Side-chain changes in an antibody Fv modelled against a Pseudomonas DUF1330 protein

The Fv covers a surface of the Pseudomonas DUF1330 domain-containing protein formed by a loop, a helical stretch and neighboring strand residues. All structures here are predicted, and every verdict on binding is computed from them, not measured.

Target: MKLNVISEAHQPSPVSAVVLDGRVSQPMFGELDVRRLQLSPAVDGQPGVQVTGVKQDLARWAEVQGPTMLVAFQFQAPDASDNADALARYVADREPALTRHGGRVVISAVTERGEQWSFDGFEIIEFPSADTVGQLMQDPDYRNRTAASSAVFGGAFAMAPIQAA

Starting Fv: VH: EVQLQESGAELVRPGTSVKMSCKAAGYTYALDFIGWVKQRPGHGLEWIGDILYFNGAANYNEKFKGKATLTADTSSSTAYMQLSSLTSEDSALYYCARFDPIDLSNLPYWGQGTLVTVSA VL: DIVMTQSPASLSASVGETVTITCRASENIEDDLTWYQQKQGKSPQLLVYNVDYLAEGVPSRFSGSGSGTQFSLKINSLQPEDFGSYYCQHYYNLQMTFGTGTKLEIK

Predicted structure:
């Protein structure tokens, strides 16, 4: 998979076969200079940042009805060979609390960094409503498990709404 | 580079209330938690509670329910704590602190503290 | 409720010495332990998180260790700026608990 990133300073090139196309809003946390994200199959000569999904249900993107959050992050040790496994473990450990509040992972992925993308990975998570985002943040099982997340994540971290373009 | 600026020292009488503020210099995100911590000589650090800006939801240490009331205003990047029915046991230094945004279990950023003195 | 007990409550040491401060939790808290340093007249400062990860700007002479119910903070080759109070802390089930504190004084 390839991630095409569009910012204020970067004009998009046409990309065919897009499987996820999302418009990114003002960040709710951190710094993120991204206006639009597009995921497409990797083909020779296609620009974009390499993406490796550790959990994904991309068919769900077309059916999203509630608020959706983009989470962009850097790993604590960006060159560690086990970062994809660490992300997968974190996602699995979070799953009970996320599911309790109706949250649903569209994708959790490791990325390469690129000229327009300074992060090591991202997630896109659907929620039933804006209220459920706050309810998850106040869930003791979620907050108890996020102590482990600082062993995996350590650099930049940003969160912003994202919606179907 | 986040700095928390707390309101100034308060000298108040027993039985009254006091409201203190904690303003973030720079910016505050909707998903930030602000915690409040009491310190008296000989009692160490006591957690009072925390608040999420996004929905104003607060969690309290049971010992401080009815004593402390937490509120927040995202538009001004300011969190507030009100202490009611003041007694000499409430004389203390009160810190606000910002939770780590990833971990949500530790406090990397602290204000300078608000000294409250309850005196007849 | 979890009780966090530190020992010693007070410690005198000289510059250049190595000291160890302990924190005991009343029940298993896995690796959810944080250390703060508080110098006289200053706010607490984050020192160590998740048992053994140093906060930004913390010198490598500090190290944390332990798991479960018993944890330690070690300070190698004490410097004048290391004297003050140290607190361990745990957060669980929407409740934050601080340790009883250890005062480190110059001998």
């Amino acid at each position: 998979m390839k991630l095409n990133v569009i910012s204020e300073a970067h004009q998009p090139s046409p990309v065919s076969a897009v499987v996820l196309d999302g418009r990114v809003s003002q960040p709710m946390f951190g710094e993120l200079d991204v206006r639009r994200l597009q995921l497409s199959p990797a083909v020779d000569g296609q620009p974009g940042v390499q993406v490796t999904g550790v959990k994904q249900d991309l068919a769900r993107w077309a059916e999203v009805q509630g608020p959706t959050m983009l989470v962009a992050f850097q790993f604590q040790a960006p060159d560690a060979s086990d970062n994809a496994d660490a992300l997968a473990r974190y996602v699995a450990d979070r799953e009970p609390a996320l599911t309790r509040h109706g949250g649903r992972v569209v994708i959790s992925a490791v990325t390469e960094r690129g000229e327009q993308w300074s992060f090591d990975g991202f997630e896109i998570i659907e929620f039933p409503s804006a209220d459920t985002v706050g309810q998850l943040m106040q869930d003791p099982d979620y907050r108890n498990r996020t102590a482990a997340s600082s062993a995996v994540f350590g650099g930049a971290f940003a969160m912003a709404p994202i919606q179907a373009a | 580079e986040v700095q928390l600026q707390e309101s100034g020292a308060e000298l108040v009488r027993p039985g009254t209330s006091v409201k203190m503020s904690c303003k973030a210099a720079g910016y505050t995100y909707a998903l930030d938690f602000i915690g409040w911590v009491k310190q008296r000589p000989g009692h160490g650090l006591e957690w009072i509670g925390d608040i999420l800006y996004f929905n104003g939801a607060a969690n309290y240490n049971e010992k401080f329910k009815g004593k402390a009331t937490l509120t927040a205003d995202t538009s001004s990047s300011t969190a507030y704590m009100q202490l009611s029915s003041l007694t000499s046991e409430d004389s203390a230094l009160y810190y606000c602190a910002r939770f780590d945004p990833i971990d949500l279990s530790n406090l990397p950023y602290w204000g300078q503290g608000t000294l409250v003195t309850v005196s007849a | 409720d979890i009780v966090m007990t530190q020992s010693p409550a007070s410690l005198s040491a000289s510059v250049g010495e190595t000291v160890t401060i302990t924190c005991r939790a009343s029940e298993n808290i896995e690796d959810d332990l944080t250390w703060y340093q508080q110098k006289q007249g200053k706010s607490p400062q984050l020192l160590v998180y998740n048992v053994d990860y140093l906060a930004e700007g913390v010198p490598s002479r500090f190290s944390g260790s332990g798991s479960g119910t018993q944890f330690s903070l070690k300070i190698n080759s004490l410097q004048p700026e290391d004297f003050g109070s140290y607190y361990c802390q745990h957060y669980y089930n929407l409740q934050m608990t601080f340790g009883t504190g250890t005062k480190l004084e110059i001998k």

Numbering is sequential along each chain. Binder residues carry HC (heavy chain) or LC (light chain), and unprefixed residues are the target's. Initially, the heavy chain lies over M28, F29, M137 and F157, the light chain reaches P140 and N144, and both meet R143. Each design is built on and compared with the reference, the best design so far, beginning with the starting Fv.

HC L31P replaces a CDR-H1 leucine that rests against M28, M137 and M159. Evaluated for its effect on predicted binding, it is strongly unfavorable. The Fv can no longer be placed reliably. Proline probably cannot reach into this methionine cluster, and it also restricts the backbone and removes an amide hydrogen.

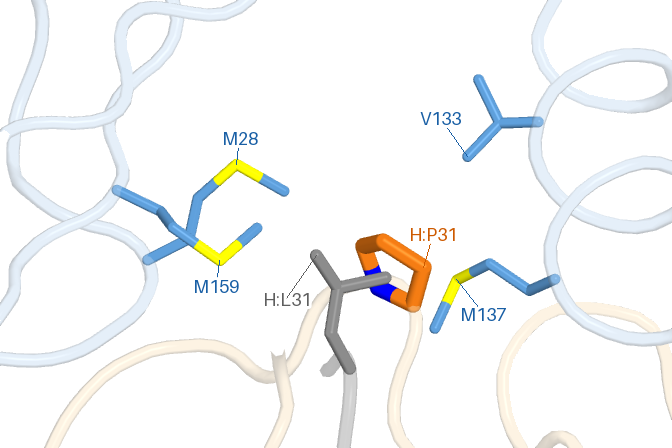
HC L31P beside M28, V133, M137 and M159, with the old side chain gray, the new one orange and target residues blue. Dashes in these pictures mark polar contacts in a single prediction; the text goes by what most predictions agree on, which may be fewer bonds.

HC D50Y/L104I changes a CDR-H2 aspartate salt-bridged to R143 and a CDR-H3 leucine lying against the same arginine. Judged against the reference, the pair greatly diminishes predicted binding. No dependable complex emerges. Losing the countercharge to R143 is a plausible cause, but the two changes are not separated.

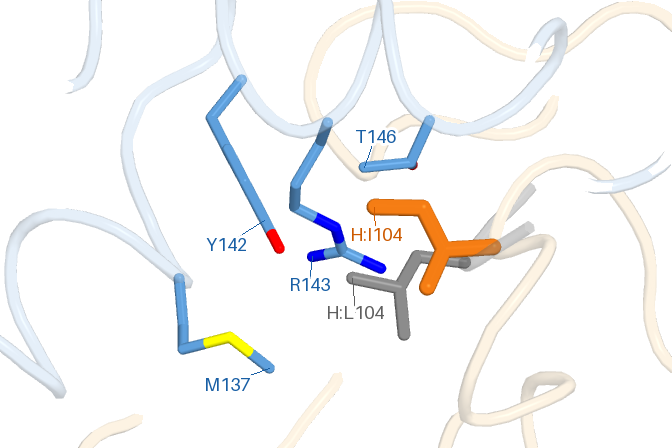
HC L104I overlaid on the reference pose, with M137, Y142, R143 and T146.

HC L52K with LC Y91E alters a CDR-H2 leucine touching G134 and Q138, and a CDR-L3 tyrosine that lies along R143 and hydrogen-bonds to it. This design is a predicted loser by a wide margin. Its binding mode is uncertain. Although glutamate could pair with arginine, both changes put charge where uncharged side chains packed, which may be costly.

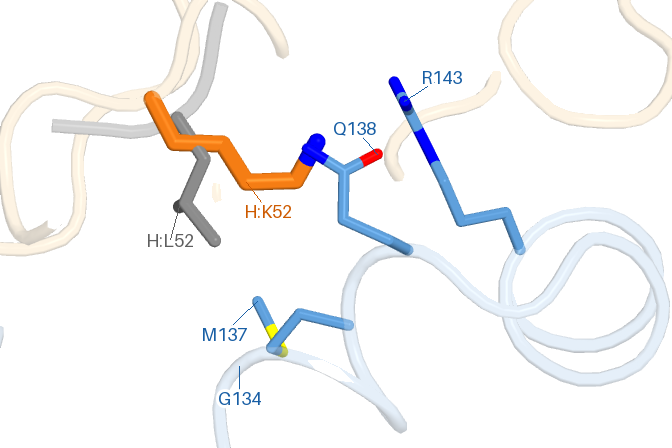
HC L52K overlaid on the reference pose, with G134, M137, Q138 and R143.

HC F33Y/L52N changes the CDR-H1 phenylalanine contacting M137, Q138 and R143, along with the leucine over G134 and Q138. The computed call on binding is strongly unfavorable. The model again settles on no trustworthy arrangement. Both changes add polar groups against the helix, where they may lose water without finding partners.

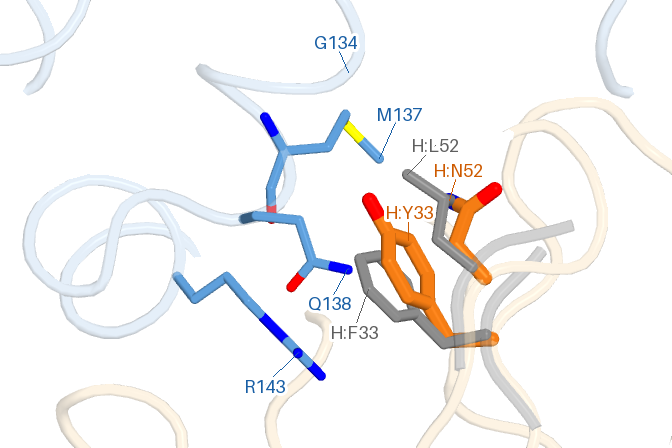
HC F33Y/L52N overlaid on the reference pose, with G134, M137, Q138 and R143.

HC L104F with LC D32I replaces the leucine against R143 and a CDR-L1 aspartate with no consistent target contact. Relative to the reference, the pair improves predicted binding and becomes the new reference. HC F104 spans M137 and R143, while LC I32 grazes R145. LC N50 gains packing and a hydrogen bond with R145, and LC N93 adds a hydrogen bond to N144. The broader ring may fill space that leucine leaves open, although either change could carry the gain.

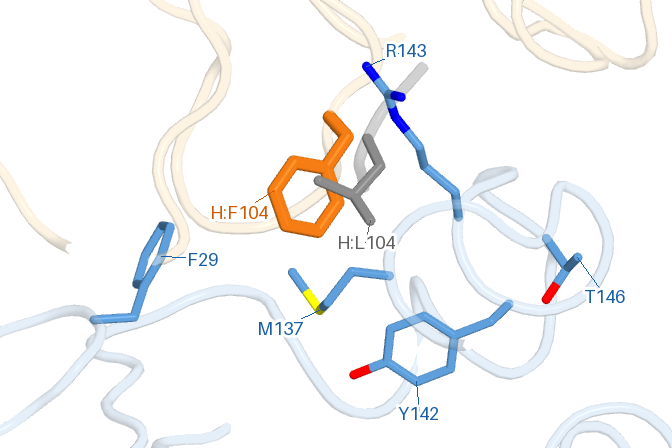
HC L104F with F29, M137, Y142, R143 and T146.

HC F54H changes a CDR-H2 ring that sits against M28, A130 and G134. It comes out a loser for predicted binding. Histidine only brushes A130, D131 and G134 and no longer reaches M28, though HC L52 picks up G134. A smaller, more polar ring seems a poorer match for this nonpolar patch.

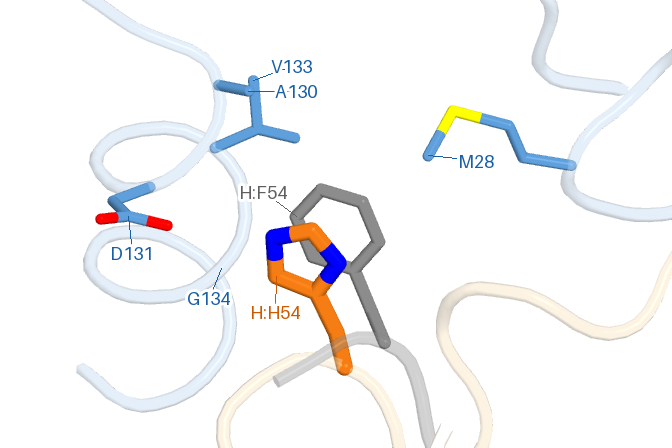
HC F54H with M28, A130, D131, V133 and G134.

HC Y27K replaces a CDR-H1 tyrosine hydrogen-bonded to the backbone of P27. Its computed effect on binding is about neutral, and the reference stands. Lysine forms a salt bridge with E31, which also gains a hydrogen bond from HC Y29. The new polar contacts may simply offset the old one.

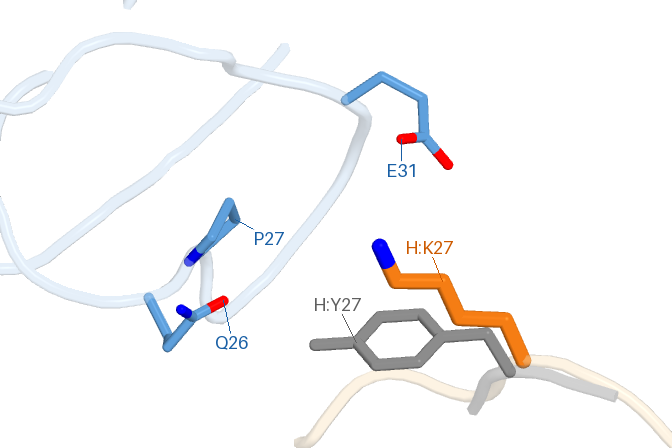
HC Y27K with Q26, P27 and E31.

HC A30S/D32T changes two CDR-H1 residues: the alanine touches M28 and shares a backbone hydrogen bond with it, and the aspartate lightly contacts F29. Judged against the reference, the pair greatly improves predicted binding and is carried forward. HC S30 keeps the backbone bond, while HC T32 makes no lasting contact. In CDR-H3, HC D100 and HC P101 now meet F157, and HC P101 also reaches M159. HC F33 loses Q138, and LC N50 loses R145. The benefit looks indirect: removing a charge beside F29 may let CDR-H3 settle onto the strand residues, but neither change is tested alone.

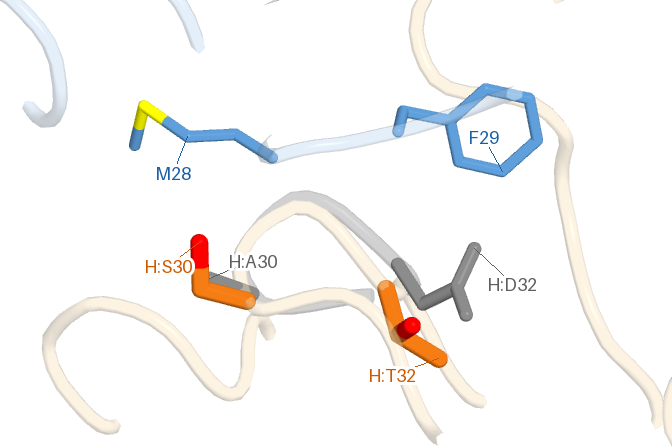
HC A30S/D32T with M28 and F29.

HC N59T/S105D alters a CDR-H2 asparagine at the fringe of Q138 and R143, and a CDR-H3 serine against R145. The design ranks as a loser for predicted binding. HC D105 forms a salt bridge with R145, HC T59 skims Q138, and HC F33 regains Q138. However, packing is lost between HC R98 and F29, HC P101 and M159, and LC Y91 and R143. The salt bridge apparently does not repay those losses.

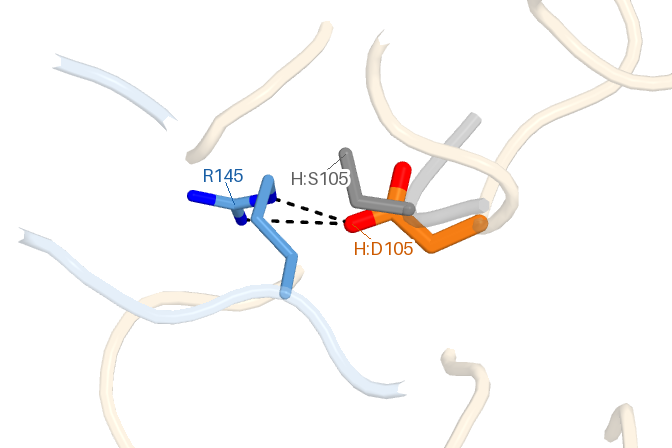
HC S105D with R145.

HC R98N shortens a CDR-H3 arginine that lies against F29. The call on predicted binding is strongly unfavorable. Asparagine falls out of contact, and HC Y29 loses its packing with M28 and F29 and its hydrogen bond to the G30 backbone. HC T32 moves against F29, and HC F33 and HC L52 add helix contacts. The long arginine probably both covers F29 and helps hold CDR-H1 on the target loop.

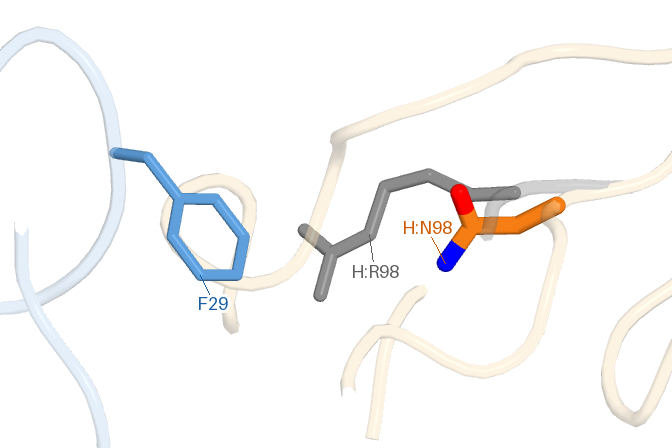
HC R98N with F29.

HC L52V with LC Y91S shrinks the leucine, now only loosely touching M137 and Q138, and the tyrosine lying along R143. Compared with the reference, the pair sharply diminishes modelled binding. Valine grazes G134 and Q138, and serine has no stable contact. HC F54 loses V133 and LC N93 loses a hydrogen bond to N144, although HC F33 gains Q138. Uncovering R143 may be the larger cost, but the valine could contribute.

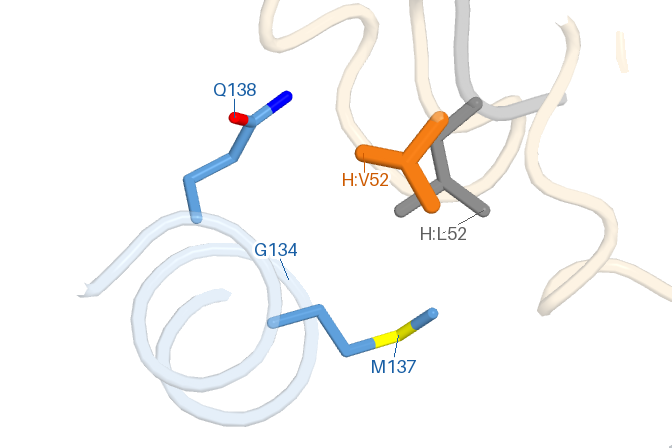
HC L52V with G134, M137 and Q138.

HC D103F replaces a CDR-H3 aspartate that contacts R145 and forms a salt bridge with it. It is a winner for predicted binding and becomes the reference. The ring lies across S150, A151, F153 and G154. HC F33 and HC L52 gain packing with Q138, and HC N55 hydrogen-bonds to it, while HC F33 releases R143 and HC F54 releases V133 and G134. Covering this largely nonpolar patch appears to be worth more than the salt bridge.

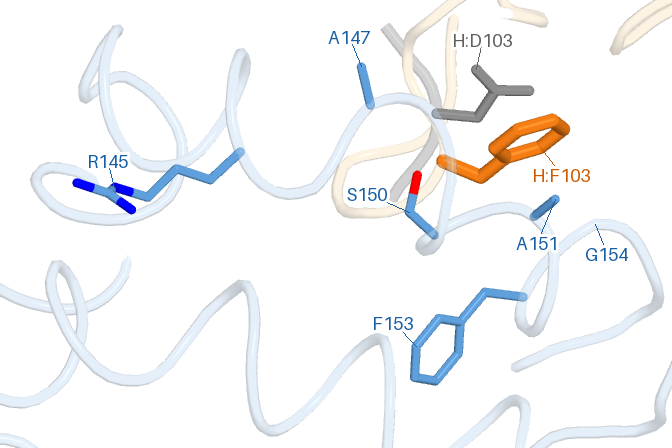
HC D103F with R145, A147, S150, A151, F153 and G154.

HC F99W/D100W enlarges two CDR-H3 residues, the first against R143 and the second against F29 and F157. The computed effect on binding is unfavorable. Both tryptophans keep those partners and HC F104 gains M137, but HC F103 loses F153 and LC N93 loses a hydrogen bond to N144. The added bulk may displace neighbors without reaching new surface itself.

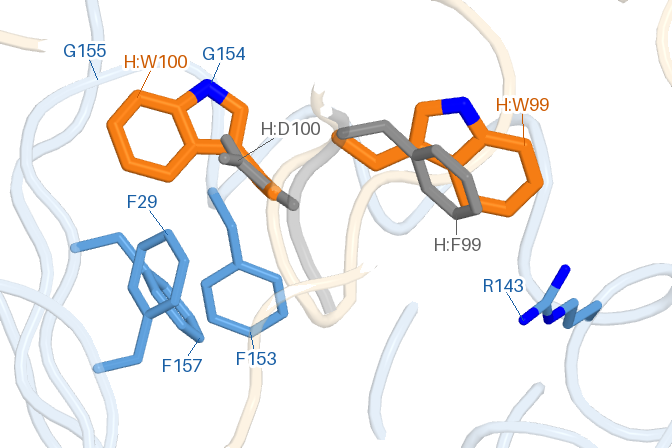
HC F99W/D100W with F29, R143, F153, G154, G155 and F157.

HC N55H/F103H changes the CDR-H2 asparagine bonded to Q138 and the ring covering S150, A151, F153 and G154. Against the reference, the pair confers much weaker predicted binding. HC H55 hydrogen-bonds to D131 and HC H103 to R145. HC F33 regains R143, but HC D100 loses F29 and F157, and HC P101 loses M137. Like the earlier aspartate, histidine at HC 103 turns toward R145, suggesting that polar residues leave the nonpolar patch uncovered. The share due to HC N55H is unknown.

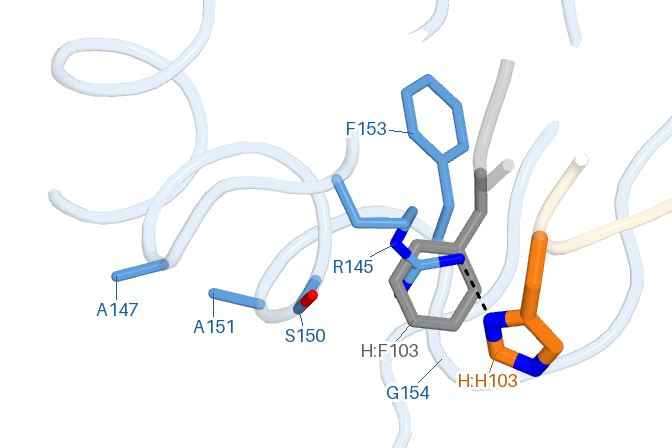
HC F103H with R145, A147, S150, A151, F153 and G154.

HC L52K/P101T replaces the leucine against Q138 and a CDR-H3 proline nestled among F29, M137, F157 and M159. The design is a heavy loser for predicted binding. No reliable placement is found. Threonine may loosen the loop and bring a hydroxyl into a hydrophobic site, but the lysine also appears in an earlier design with an uncertain pose, so either could be responsible.

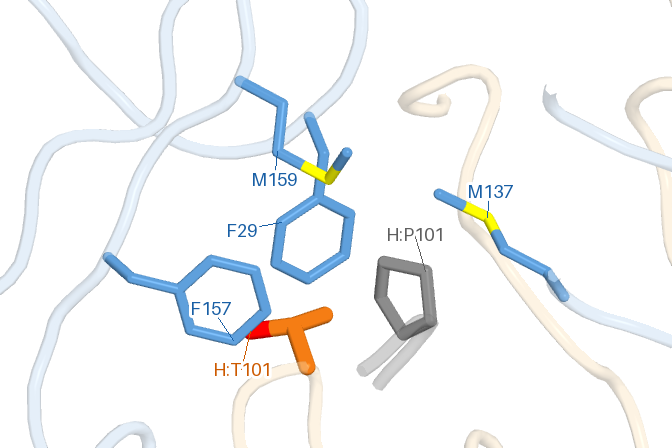
HC P101T overlaid on the reference pose, with F29, M137, F157 and M159.

The best design overall carries HC A30S/D32T/D103F/L104F and LC D32I. Its interface is modelled with confidence, and its predicted binding is far better than that of the starting Fv.

Final Fv: VH: EVQLQESGAELVRPGTSVKMSCKAAGYTYSLTFIGWVKQRPGHGLEWIGDILYFNGAANYNEKFKGKATLTADTSSSTAYMQLSSLTSEDSALYYCARFDPIFFSNLPYWGQGTLVTVSA VL: DIVMTQSPASLSASVGETVTITCRASENIEDILTWYQQKQGKSPQLLVYNVDYLAEGVPSRFSGSGSGTQFSLKINSLQPEDFGSYYCQHYYNLQMTFGTGTKLEIK

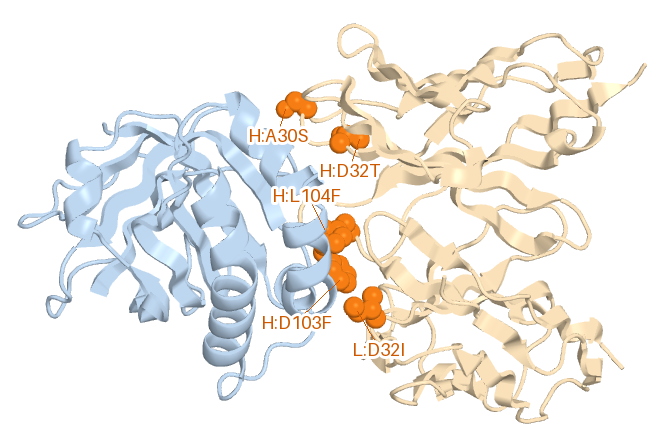
The whole final complex, with the target pale blue, the binder pale orange and side chains that differ from the start as orange spheres.

The predictions favor nonpolar coverage of M28, F29, M137, F153, F157 and M159. Leucine at HC 31, proline at HC 101 and isoleucine at HC 102 fill this surface, with phenylalanines at HC 54 and HC 103 on its flanks. The target loop is held by HC Y29, backbone hydrogen bonds from HC 30 and HC 31, and the long arginine at HC 98. Around R143, the favored design has aromatic side chains at HC 99, HC 104 and LC 91, while HC N55 and LC N93 hydrogen-bond to Q138 and N144. Serine at HC 30 and uncharged residues at HC 32 and LC 32 are favored too, though only as parts of paired changes.

The predictions argue against proline at HC 31, histidine at HC 54, asparagine at HC 98 and paired tryptophans at HC 99 and HC 100. On evidence from paired changes alone, HC F33, HC D50, HC L52 and LC Y91 are best left as they are. Salt bridges to E31 or R145 bring no evident advantage and are not worth the loss of nonpolar packing.